# Reading an antibody interface on SurE

Our target, from the gammaproteobacterial 5'/3'-nucleotidase SurE: MRILLTNDDGYHAPGLKVLEAIAATISDDVWIVAPADEQSGAGHSLTLSRPIRVRNHGDKRYAVAGTPTDAVMMALAKIMKGTPPDLILSGVNRGANLA

Our starting antibody Fv: VH: QVQLVQSGAEVKKPGSSVKVSCKASGGSLSGYLISWVRQAPGQGLEWMGWISASYDYPNYAQKFQGRVIITADESSNTAYMELNSLKSEDTAVYYCAKDLRDIGRSSSSIHFDGFDIWGQGTMVTVSS VL: DIVLTQTPLSLPVSLGDQASISCRSSQSVLAIIGRTNLHWYLQKPGQSPKLLIYKISNRFSGVPDRFSGSGSGTDFTLKISRVEAEDLGVYFCSQDYGILTVTFGAGTKLELK

Backbone model:
Amino acid sequence: MRILLTNDDGYHAPGLKVLEAIAATISDDVWIVAPADEQSGAGHSLTLSRPIRVRNHGDKRYAVAGTPTDAVMMALAKIMKGTPPDLILSGVNRGANLA
Amino acid sequence: QVQLVQSGAEVKKPGSSVKVSCKASGGSLSGYLISWVRQAPGQGLEWMGWISASYDYPNYAQKFQGRVIITADESSNTAYMELNSLKSEDTAVYYCAKDLRDIGRSSSSIHFDGFDIWGQGTMVTVSS
Amino acid sequence: DIVLTQTPLSLPVSLGDQASISCRSSQSVLAIIGRTNLHWYLQKPGQSPKLLIYKISNRFSGVPDRFSGSGSGTDFTLKISRVEAEDLGVYFCSQDYGILTVTFGAGTKLELK
């Protein structure tokens, strides 16, 4: 099973490590594609017609300069092209999911 | 209020293609996922794929990969579904449907919240 | 890969009856991690499906309070406290696996005895 992990809080957020540990209990094929920093939801407008910077950290880990939506779309359209995920998990986000 | 109006019924021969349109009015398709769902006579609902008009990115159900092409045109506020190499098993009503969730840039995750608006359906009959 | 099993496939009722429709998901991974969105639709004869309940238990706008949804894990239920004639039709549950795929149950036909 191929799992894509993402979040709102960014690539370096502690909650992503928690999510990775959980995913590791059910799969050994885990990819991480997350926003580069914690300013997810900032007014950056990134489309496929604009340059989107991607940093490859190795071991199927990527940071995307953009919104959480940009990270997921970049993962599906480019980073994981030809090897699509079977499951996408988002979290564990600081205070983001109260409703 | 958003409404989805689809193109009219079509009768096709096996091996041909069909392209169904889904025009939105009363609101924009931008910022939403648009899905295509079909229903064979007397059968259940079968999801075919989605498109984001803003990202111009389609995603297809595995069953239809290679036969379906889903597109959107923001300027005409219209989504399209083309199904190629038609067989008699493709005889169905084809629906477009809008997800409830606005996938704006600040979304915490991407998932479906339920299809709140459906087109009226387009009957496609494949017969020799 | 999700299979949604609806029971019963046909539910004959009299007007005023309570009705209960079950939907069970084959996919335990989402249930284990608590990340499940399940939706209910009603399709009346000759019409498009209409959203009734989203995210397990939320009634969509304009849906009467006689409809309620519940469940967790892999087991979900739609209840109608007092069936009215306008409630007759086919009910579908639906679940997504993120935005990668959407699955529908086979449907439950609510019909008069």
């Amino acid at each position: 099973m191929r799992i894509l992990l993402t979040n709102d809080d960014g690539y370096h957020a502690p909650g992503l490590k928690v999510l990775e540990a959980i995913a590791a209990t059910i799969s050994d094929d885990v990819w991480i594609v997350a926003p580069a920093d914690e300013q997810s939801g900032a007014g950056h407008s990134l489309t496929l017609s604009r340059p989107i910077r991607v940093r490859n950290h190795g071991d199927k880990r990527y940071a995307v300069a953009g919104t959480p939506t940009d990270a997921v779309m970049m993962a599906l359209a480019k980073i994981m092209k030809g090897t699509p995920p079977d499951l996408i998990l988002s979290g564990v986000n600081r205070g983001a999911n109260l409703a | 209020q958003v409404q989805l109006v689809q193109s009219g019924a079509e009768v096709k021969k096996p091996g041909s293609s069909v392209k169904v349109s889904c025009k939105a009015s009363g609101g924009s398709l931008s910022g939403y996922l648009i899905s295509w769902v079909r229903q064979a006579p007397g059968q259940g609902l079968e999801w075919m794929g989605w498109i984001s008009a803003s990202y111009d990115y389609p995603n297809y159900a595995q069953k239809f990969q290679g036969r379906v092409i889903i597109t959107a045109d923001e300027s005409s506020n219209t989504a399209y579904m083309e199904l190629n190499s038609l067989k008699s098993e493709d005889t169905a009503v084809y629906y477009c449907a809008k997800d409830l969730r606005d996938i704006g840039r600040s979304s915490s995750s991407i998932h479906f919240d339920g299809f709140d608006i459906w087109g009226q359906g387009t009957m496609v009959t494949v017969s020799s | 890969d999700i299979v949604l099993t609806q029971t019963p496939l046909s539910l004959p009722v009299s007007l005023g009856d309570q009705a209960s429709i079950s939907c069970r998901s084959s996919q335990s991974v989402l249930a284990i991690i608590g990340r499940t969105n399940l939706h209910w639709y009603l399709q009346k004869p000759g019409q498009s499906p209409k959203l009734l309940i989203y995210k397990i238990s939320n009634r969509f706008s304009g849906v009467p309070d006689r409809f309620s949804g519940s469940g967790s894990g892999t087991d979900f239920t739609l209840k109608i406290s007092r069936v009215e004639a306008e409630d007759l039709g086919v009910y579908f549950c639906s679940q997504d696996y993120g935005i990668l795929t959407v699955t529908f149950g086979a449907g439950t036909k609510l019909e008069l005895k």

The site combines a helical face around T69, D70, M73 and L76, a strand from L87 to S90, and nearby loops. Initially the heavy chain covers that face, while the light chain lies along the strand.

H: and L: mark the antibody's heavy and light chains, and unprefixed residues belong to the target. Numbering is sequential along each chain. The structures are modelled, so every binding effect is a prediction. Each candidate is built on the incumbent, the best design so far, and compared with it.

## 1. H:Y55->F

We begin with H:Y55->F, which is predicted to impair binding. This CDR-H2 tyrosine rests against T69 and M73 and hydrogen-bonds to D70. With phenylalanine, the model finds no reliable pose. Only the hydroxyl is gone, so its bond probably helps position the antibody. We keep tyrosine.

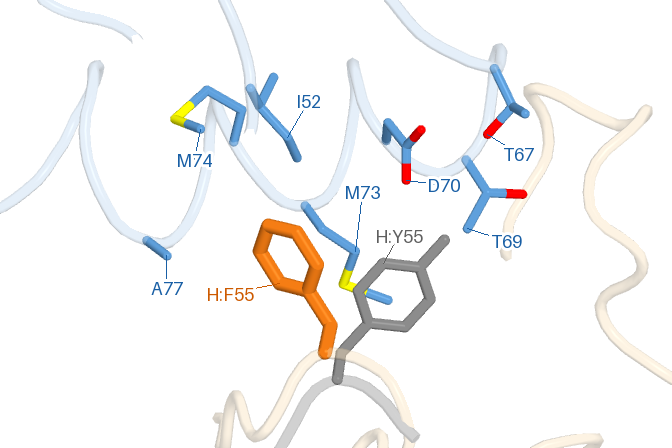
H:Y55->F near T69, D70 and M73, with the old side chain gray, the new one orange and target residues blue. The close-ups each come from a single predicted structure, whose polar contacts are dashed; the discussion ignores those that don't recur across predictions.

## 2. H:R105->S

With H:R105->S, predicted affinity holds steady. The CDR-H3 arginine only grazes T67 and T69, and serine still grazes T69, suggesting that the charge contributes little here. The incumbent stays.

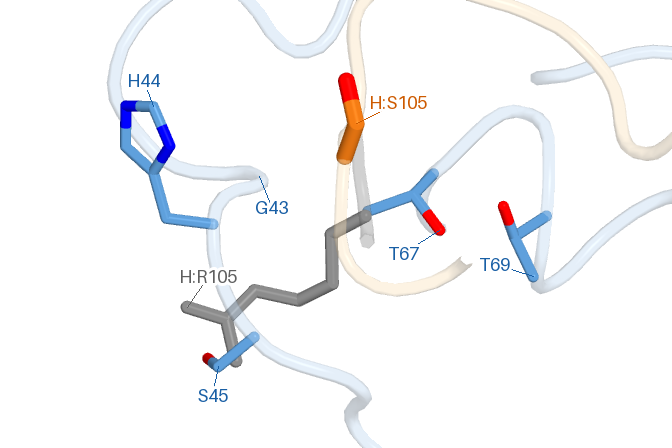
H:R105->S beside H44, T67 and T69.

## 3. L:G34->A

L:G34->A is predicted to improve binding. Neither residue makes lasting target contact, but the pose shifts: H:W50 gains L76, while L:Y97 loses D86. Alanine allows fewer backbone shapes than glycine, so it may act by steadying CDR-L1. This becomes the incumbent.

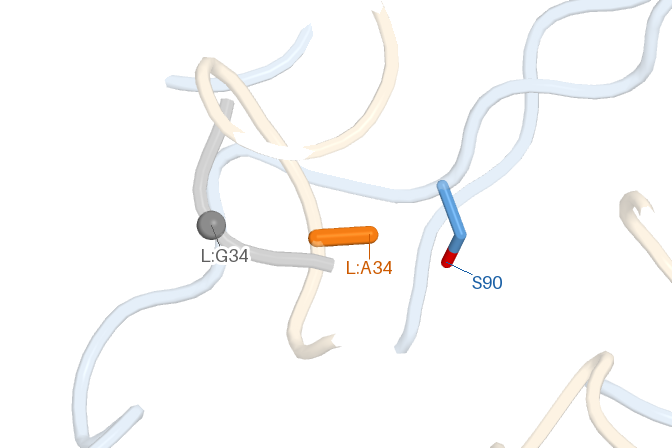
L:G34->A near S90, with the old binder overlaid on the new pose.

## 4. H:L29->I, H:I103->L, H:S109->A, L:I33->L

Combine H:L29->I, H:I103->L, H:S109->A and L:I33->L, and predicted affinity rises. In CDR-H3, H:L103 keeps T69 and adds L46, H:A109 now meets T69, and H:G104 gains a backbone hydrogen bond with H44. L:L33 keeps L89 but loses I22, while H:I29 remains off the interface. A closer CDR-H3 fit is plausible, though no change is isolated. All four carry forward.

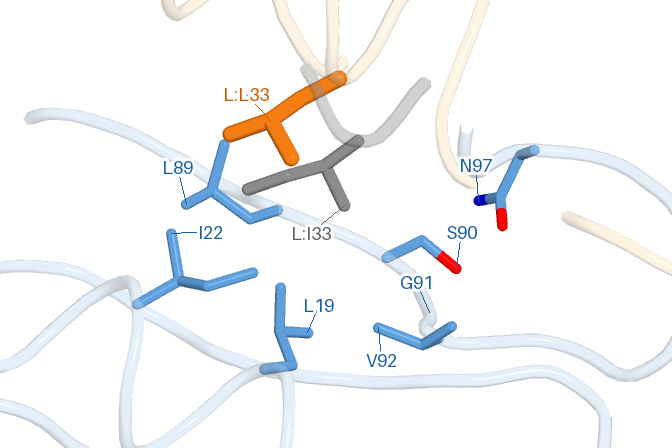
L:I33->L among I22, L89 and S90.

## 5. H:W50->Y, H:S106->Y

Predicted affinity falls sharply with H:W50->Y and H:S106->Y. Tryptophan covers M73 and L76, whereas the smaller tyrosine only brushes L76. H:Y106 stays peripheral, like the serine, and the bond between H:G104 and H44 disappears. Lost hydrophobic coverage may be responsible, but either change could contribute. We keep neither.

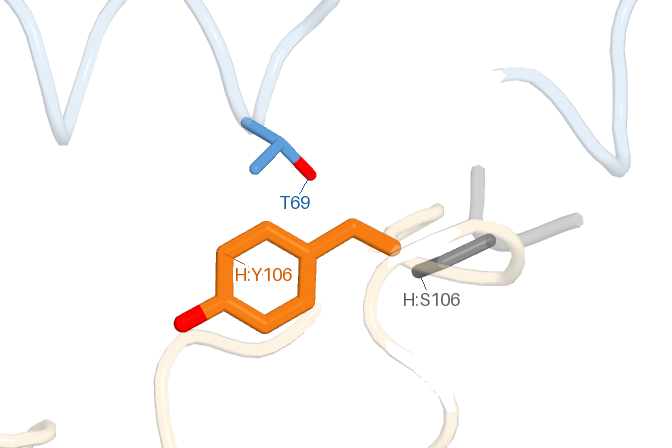
H:S106->Y beside T69.

## 6. H:Y57->I

H:Y57->I leaves predicted affinity essentially unchanged. This CDR-H2 position trades L76 for M73 and retains A77, while H:Y55 loses L48. Apparently an aliphatic side chain can serve this nonpolar patch as well as a ring. The incumbent stands.

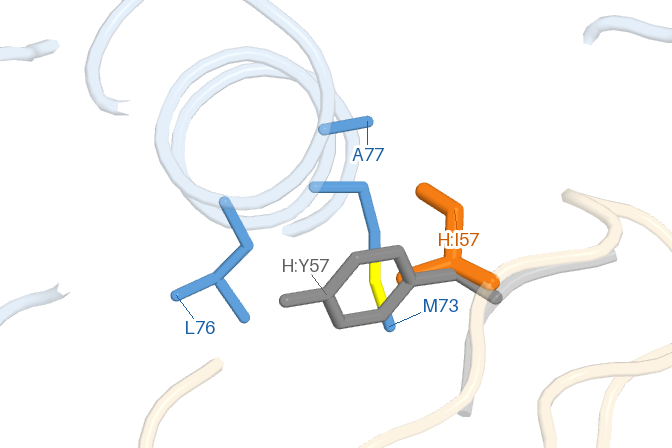
H:Y57->I against M73, L76 and A77.

## 7. H:S52->N, H:Y57->N

Together, H:S52->N and H:Y57->N are predicted to impair binding severely. The original serine skims M73 and the tyrosine covers L76 and A77; now no dependable pose emerges. Polar amides probably suit this greasy surface poorly, though we cannot separate their effects. Both are dropped.

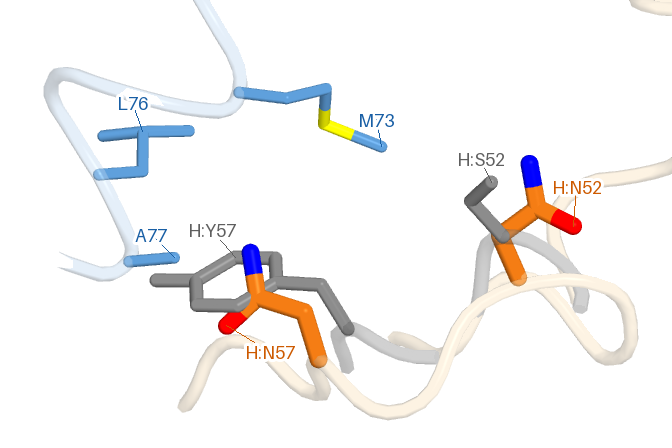
H:Y57->N and H:S52->N near M73, L76 and A77.

## 8. H:L33->P, H:Y57->R, H:A109->G, H:I110->Y

For H:L33->P, H:Y57->R, H:A109->G and H:I110->Y, predicted affinity falls steeply. The pose moves, and H:R57 leaves L76 and A77 for L46 and L48. H:P33 and H:W50 lose M73, and H:G109 and H:L103 loosen or lose their hold on T69. H:Y110 adds T6, V72 and a hydrogen bond to S90, apparently too little to offset the disturbed helical face. Nothing carries forward.

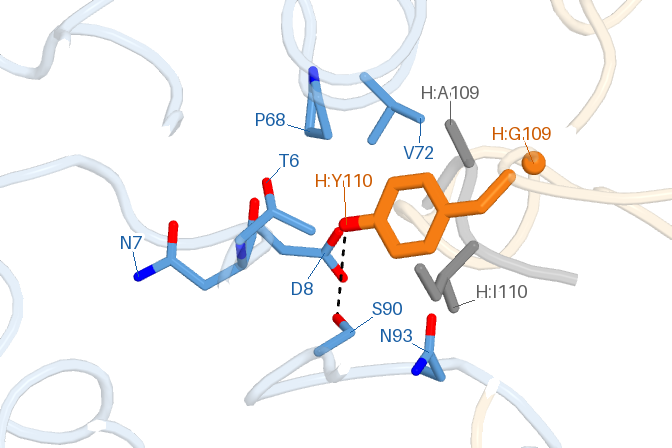
H:I110->Y and H:A109->G near T6, P68, V72 and S90.

## 9. H:Y55->A, H:Y57->L, H:R105->L, L:R35->F

The set H:Y55->A, H:Y57->L, H:R105->L and L:R35->F is predicted to impair binding greatly. Alanine gives up tyrosine's hydrogen bond to D70 and its close packing on L48, T69 and M73. H:L57 meets M73 and A77, H:L105 forms a backbone bond with G43, and L:F35 reaches N97. Given candidate 1, losing H:Y55 is the leading suspect. The incumbent remains.

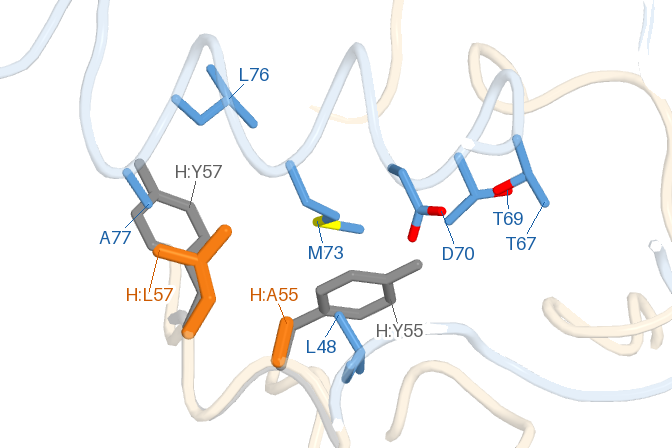
H:Y55->A and H:Y57->L near D70, M73, L76 and A77.

## 10. H:Y57->L, H:G104->H

Pair H:Y57->L with H:G104->H, and predicted affinity rises. Leucine keeps L76 and A77 and adds M73, which H:L103 also reaches. H:H104 exchanges glycine's backbone bond with H44 for packing against L48. Broader nonpolar contact may explain the gain, without telling us which change matters more. Both enter the incumbent.

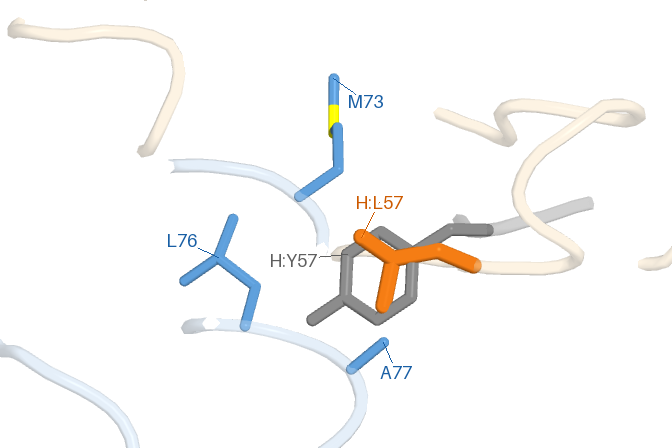
H:Y57->L against M73, L76 and A77.

## 11. H:L57->Y, L:I32->K

H:L57->Y with L:I32->K makes little difference to predicted affinity. Tyrosine retains L76 and A77, but both it and H:L103 lack the M73 contact. L:K32 brushes N97, where isoleucine had no lasting partner. Unless lysine compensates, leucine alone probably does not explain the previous gain. We keep the incumbent.

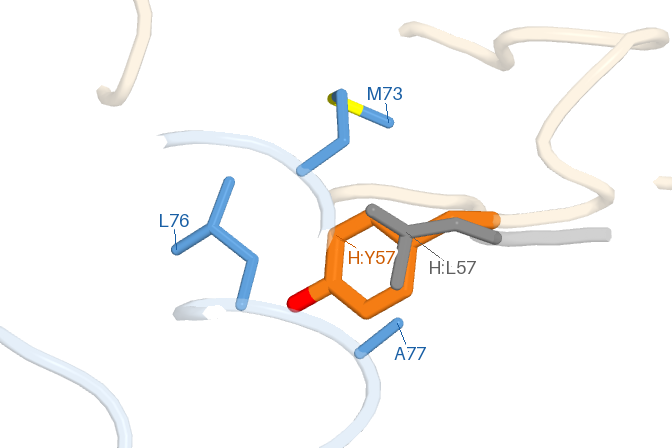
H:L57->Y beside M73, L76 and A77.

## 12. H:L57->F, H:S106->L, H:I110->K, L:L33->Q

A large fall in predicted affinity follows H:L57->F, H:S106->L, H:I110->K and L:L33->Q. H:K110 leaves V72, forming a salt bridge with D8 and a hydrogen bond to S90. L:Q33 loses the backbone bond to S90, H:F57 loses M73, and H:L106 makes no lasting contact. H:L103 also releases T69 and M73. Burying charge costs hydration, which the new bonds may not repay. The set is discarded.

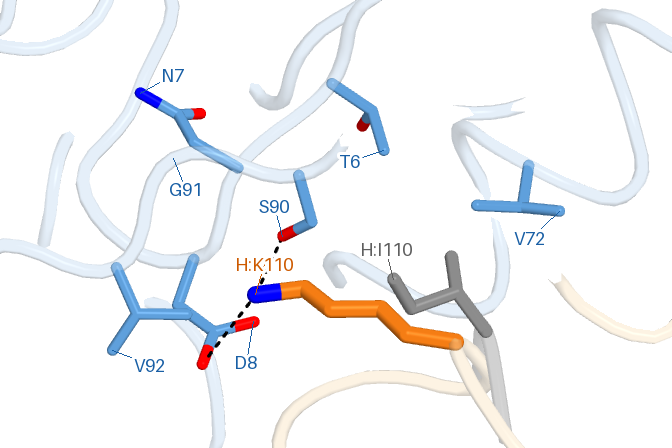
H:I110->K near D8, V72 and S90.

## 13. H:L33->M, H:I110->T, L:L33->M, L:L100->Y

Taken together, H:L33->M, H:I110->T, L:L33->M and L:L100->Y are predicted to impair binding markedly. H:M33 sits closer against M73, but H:T110 trades V72 for a hydrogen bond to S90. L:M33 meets I22 and loses its S90 backbone bond. In CDR-L3, L:Y100 bonds to the P85 backbone but loses L87. L:R35 also loses its D8 salt bridge. A disrupted fit along the strand seems likely, and we retain the incumbent.

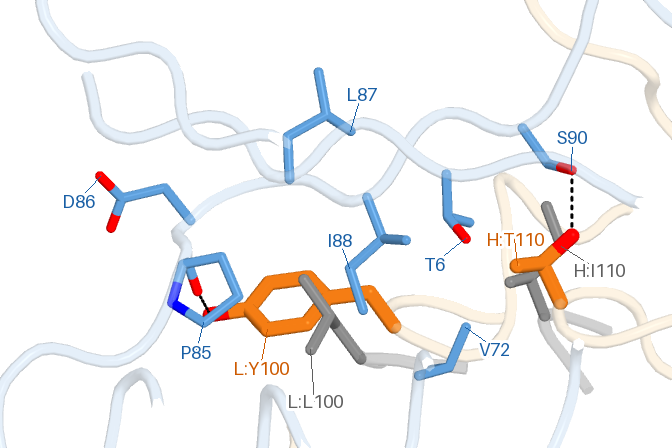
L:L100->Y and H:I110->T near V72, P85, L87 and S90.

## 14. H:S54->L, H:L57->W, H:A109->G, L:I99->E

With H:S54->L, H:L57->W, H:A109->G and L:I99->E, predicted affinity falls drastically. No trustworthy pose remains, so we can only reason from the old contacts. L:I99 lies at the edge of V72, M73, L76 and I88, unpromising company for a carboxylate. The larger CDR-H2 residues might also crowd the site. None is kept.

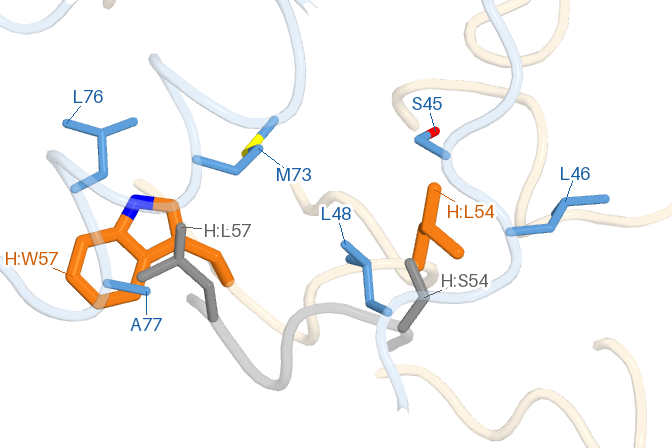
H:L57->W and H:S54->L near L48, M73, L76 and A77.

## 15. H:S54->F, H:L57->Y

H:S54->F plus H:L57->Y is predicted to impair binding. Phenylalanine skims T47 where serine skimmed L48, and tyrosine again lacks M73. H:I110 loses V72, and L:L33 loses its S90 bond. Since candidate 11 tolerates this tyrosine, suspicion falls on the bulky H:F54. The incumbent holds.

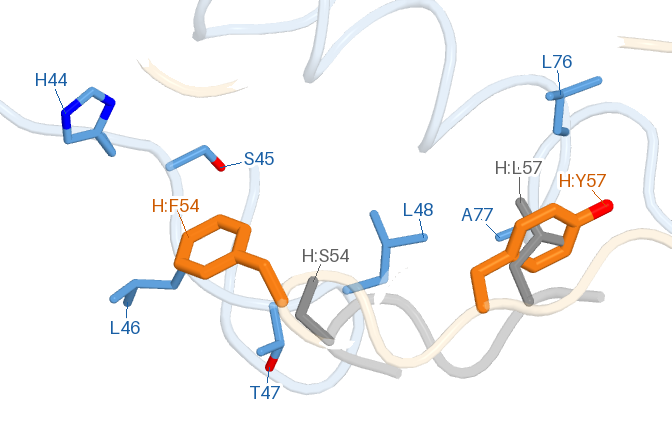
H:L57->Y and H:S54->F near T47, L48, L76 and A77.

## 16. L:A34->V, L:I99->F

Predicted affinity falls with L:A34->V and L:I99->F. Both turn glancing contacts into firm ones, valine with L89 and phenylalanine with V72 and M73. Yet L:L33 loses its backbone bond to S90, and L:R35 loses D8 and S90. The added bulk may displace CDR-L1. We keep neither change.

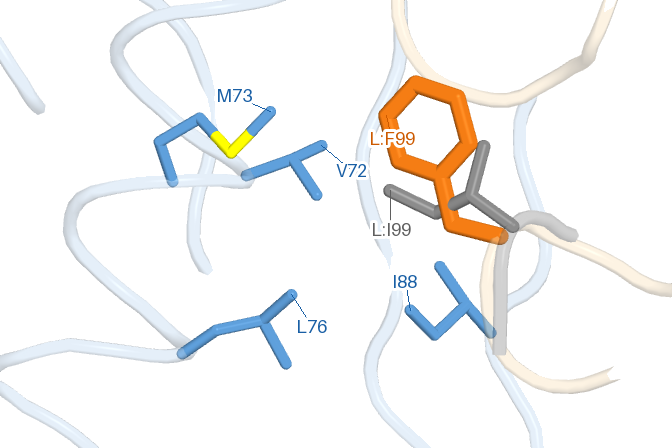
L:I99->F among V72, M73, L76 and I88.

## What the predictions favor

The best design is candidate 10: VH: QVQLVQSGAEVKKPGSSVKVSCKASGGSISGYLISWVRQAPGQGLEWMGWISASYDLPNYAQKFQGRVIITADESSNTAYMELNSLKSEDTAVYYCAKDLRDLHRSSSAIHFDGFDIWGQGTMVTVSS VL: DIVLTQTPLSLPVSLGDQASISCRSSQSVLAILARTNLHWYLQKPGQSPKLLIYKISNRFSGVPDRFSGSGSGTDFTLKISRVEAEDLGVYFCSQDYGILTVTFGAGTKLELK

It carries L:G34->A, L:I33->L, H:L29->I, H:I103->L, H:S109->A, H:Y57->L and H:G104->H. Its predicted affinity is far above the starting design's, and its modelled interface is moderately confident.

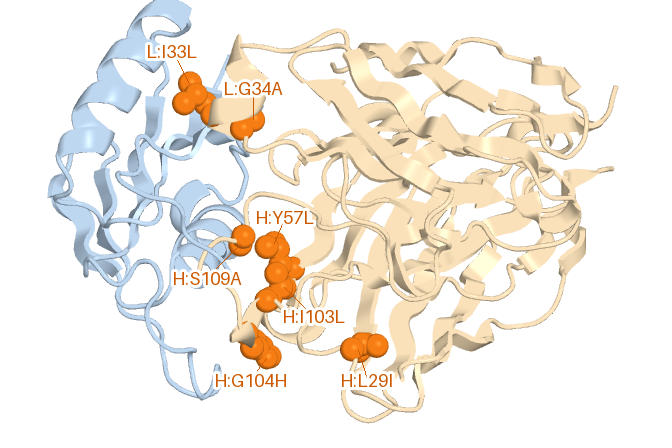
The final complex, with the target pale blue, the binder pale orange and side chains differing from the start as orange spheres.

On the helical face, the predictions favor nonpolar coverage anchored by H:Y55 and its hydrogen bond to D70. H:W50 covers M73 and L76, and leucine, isoleucine or tyrosine can serve at H:57. H:L103 meets T69 and M73, H:H104 meets L48, and H:I110 supplies a hydrophobic partner for V72.

Along the strand, they favor L:L100 across P85 to I88, a small alanine at L:34, and a CDR-L1 placed so that L:L33 bonds to the S90 backbone and L:R35 pairs with D8.

Above all, they argue against removing the H:Y55 hydroxyl. More tentatively, because these changes come in groups, they disfavor amides or charge at H:57, polar replacements at H:110, and extra bulk at H:54 or L:99. A new contact appears worthwhile only when the rest of the interface can accommodate it.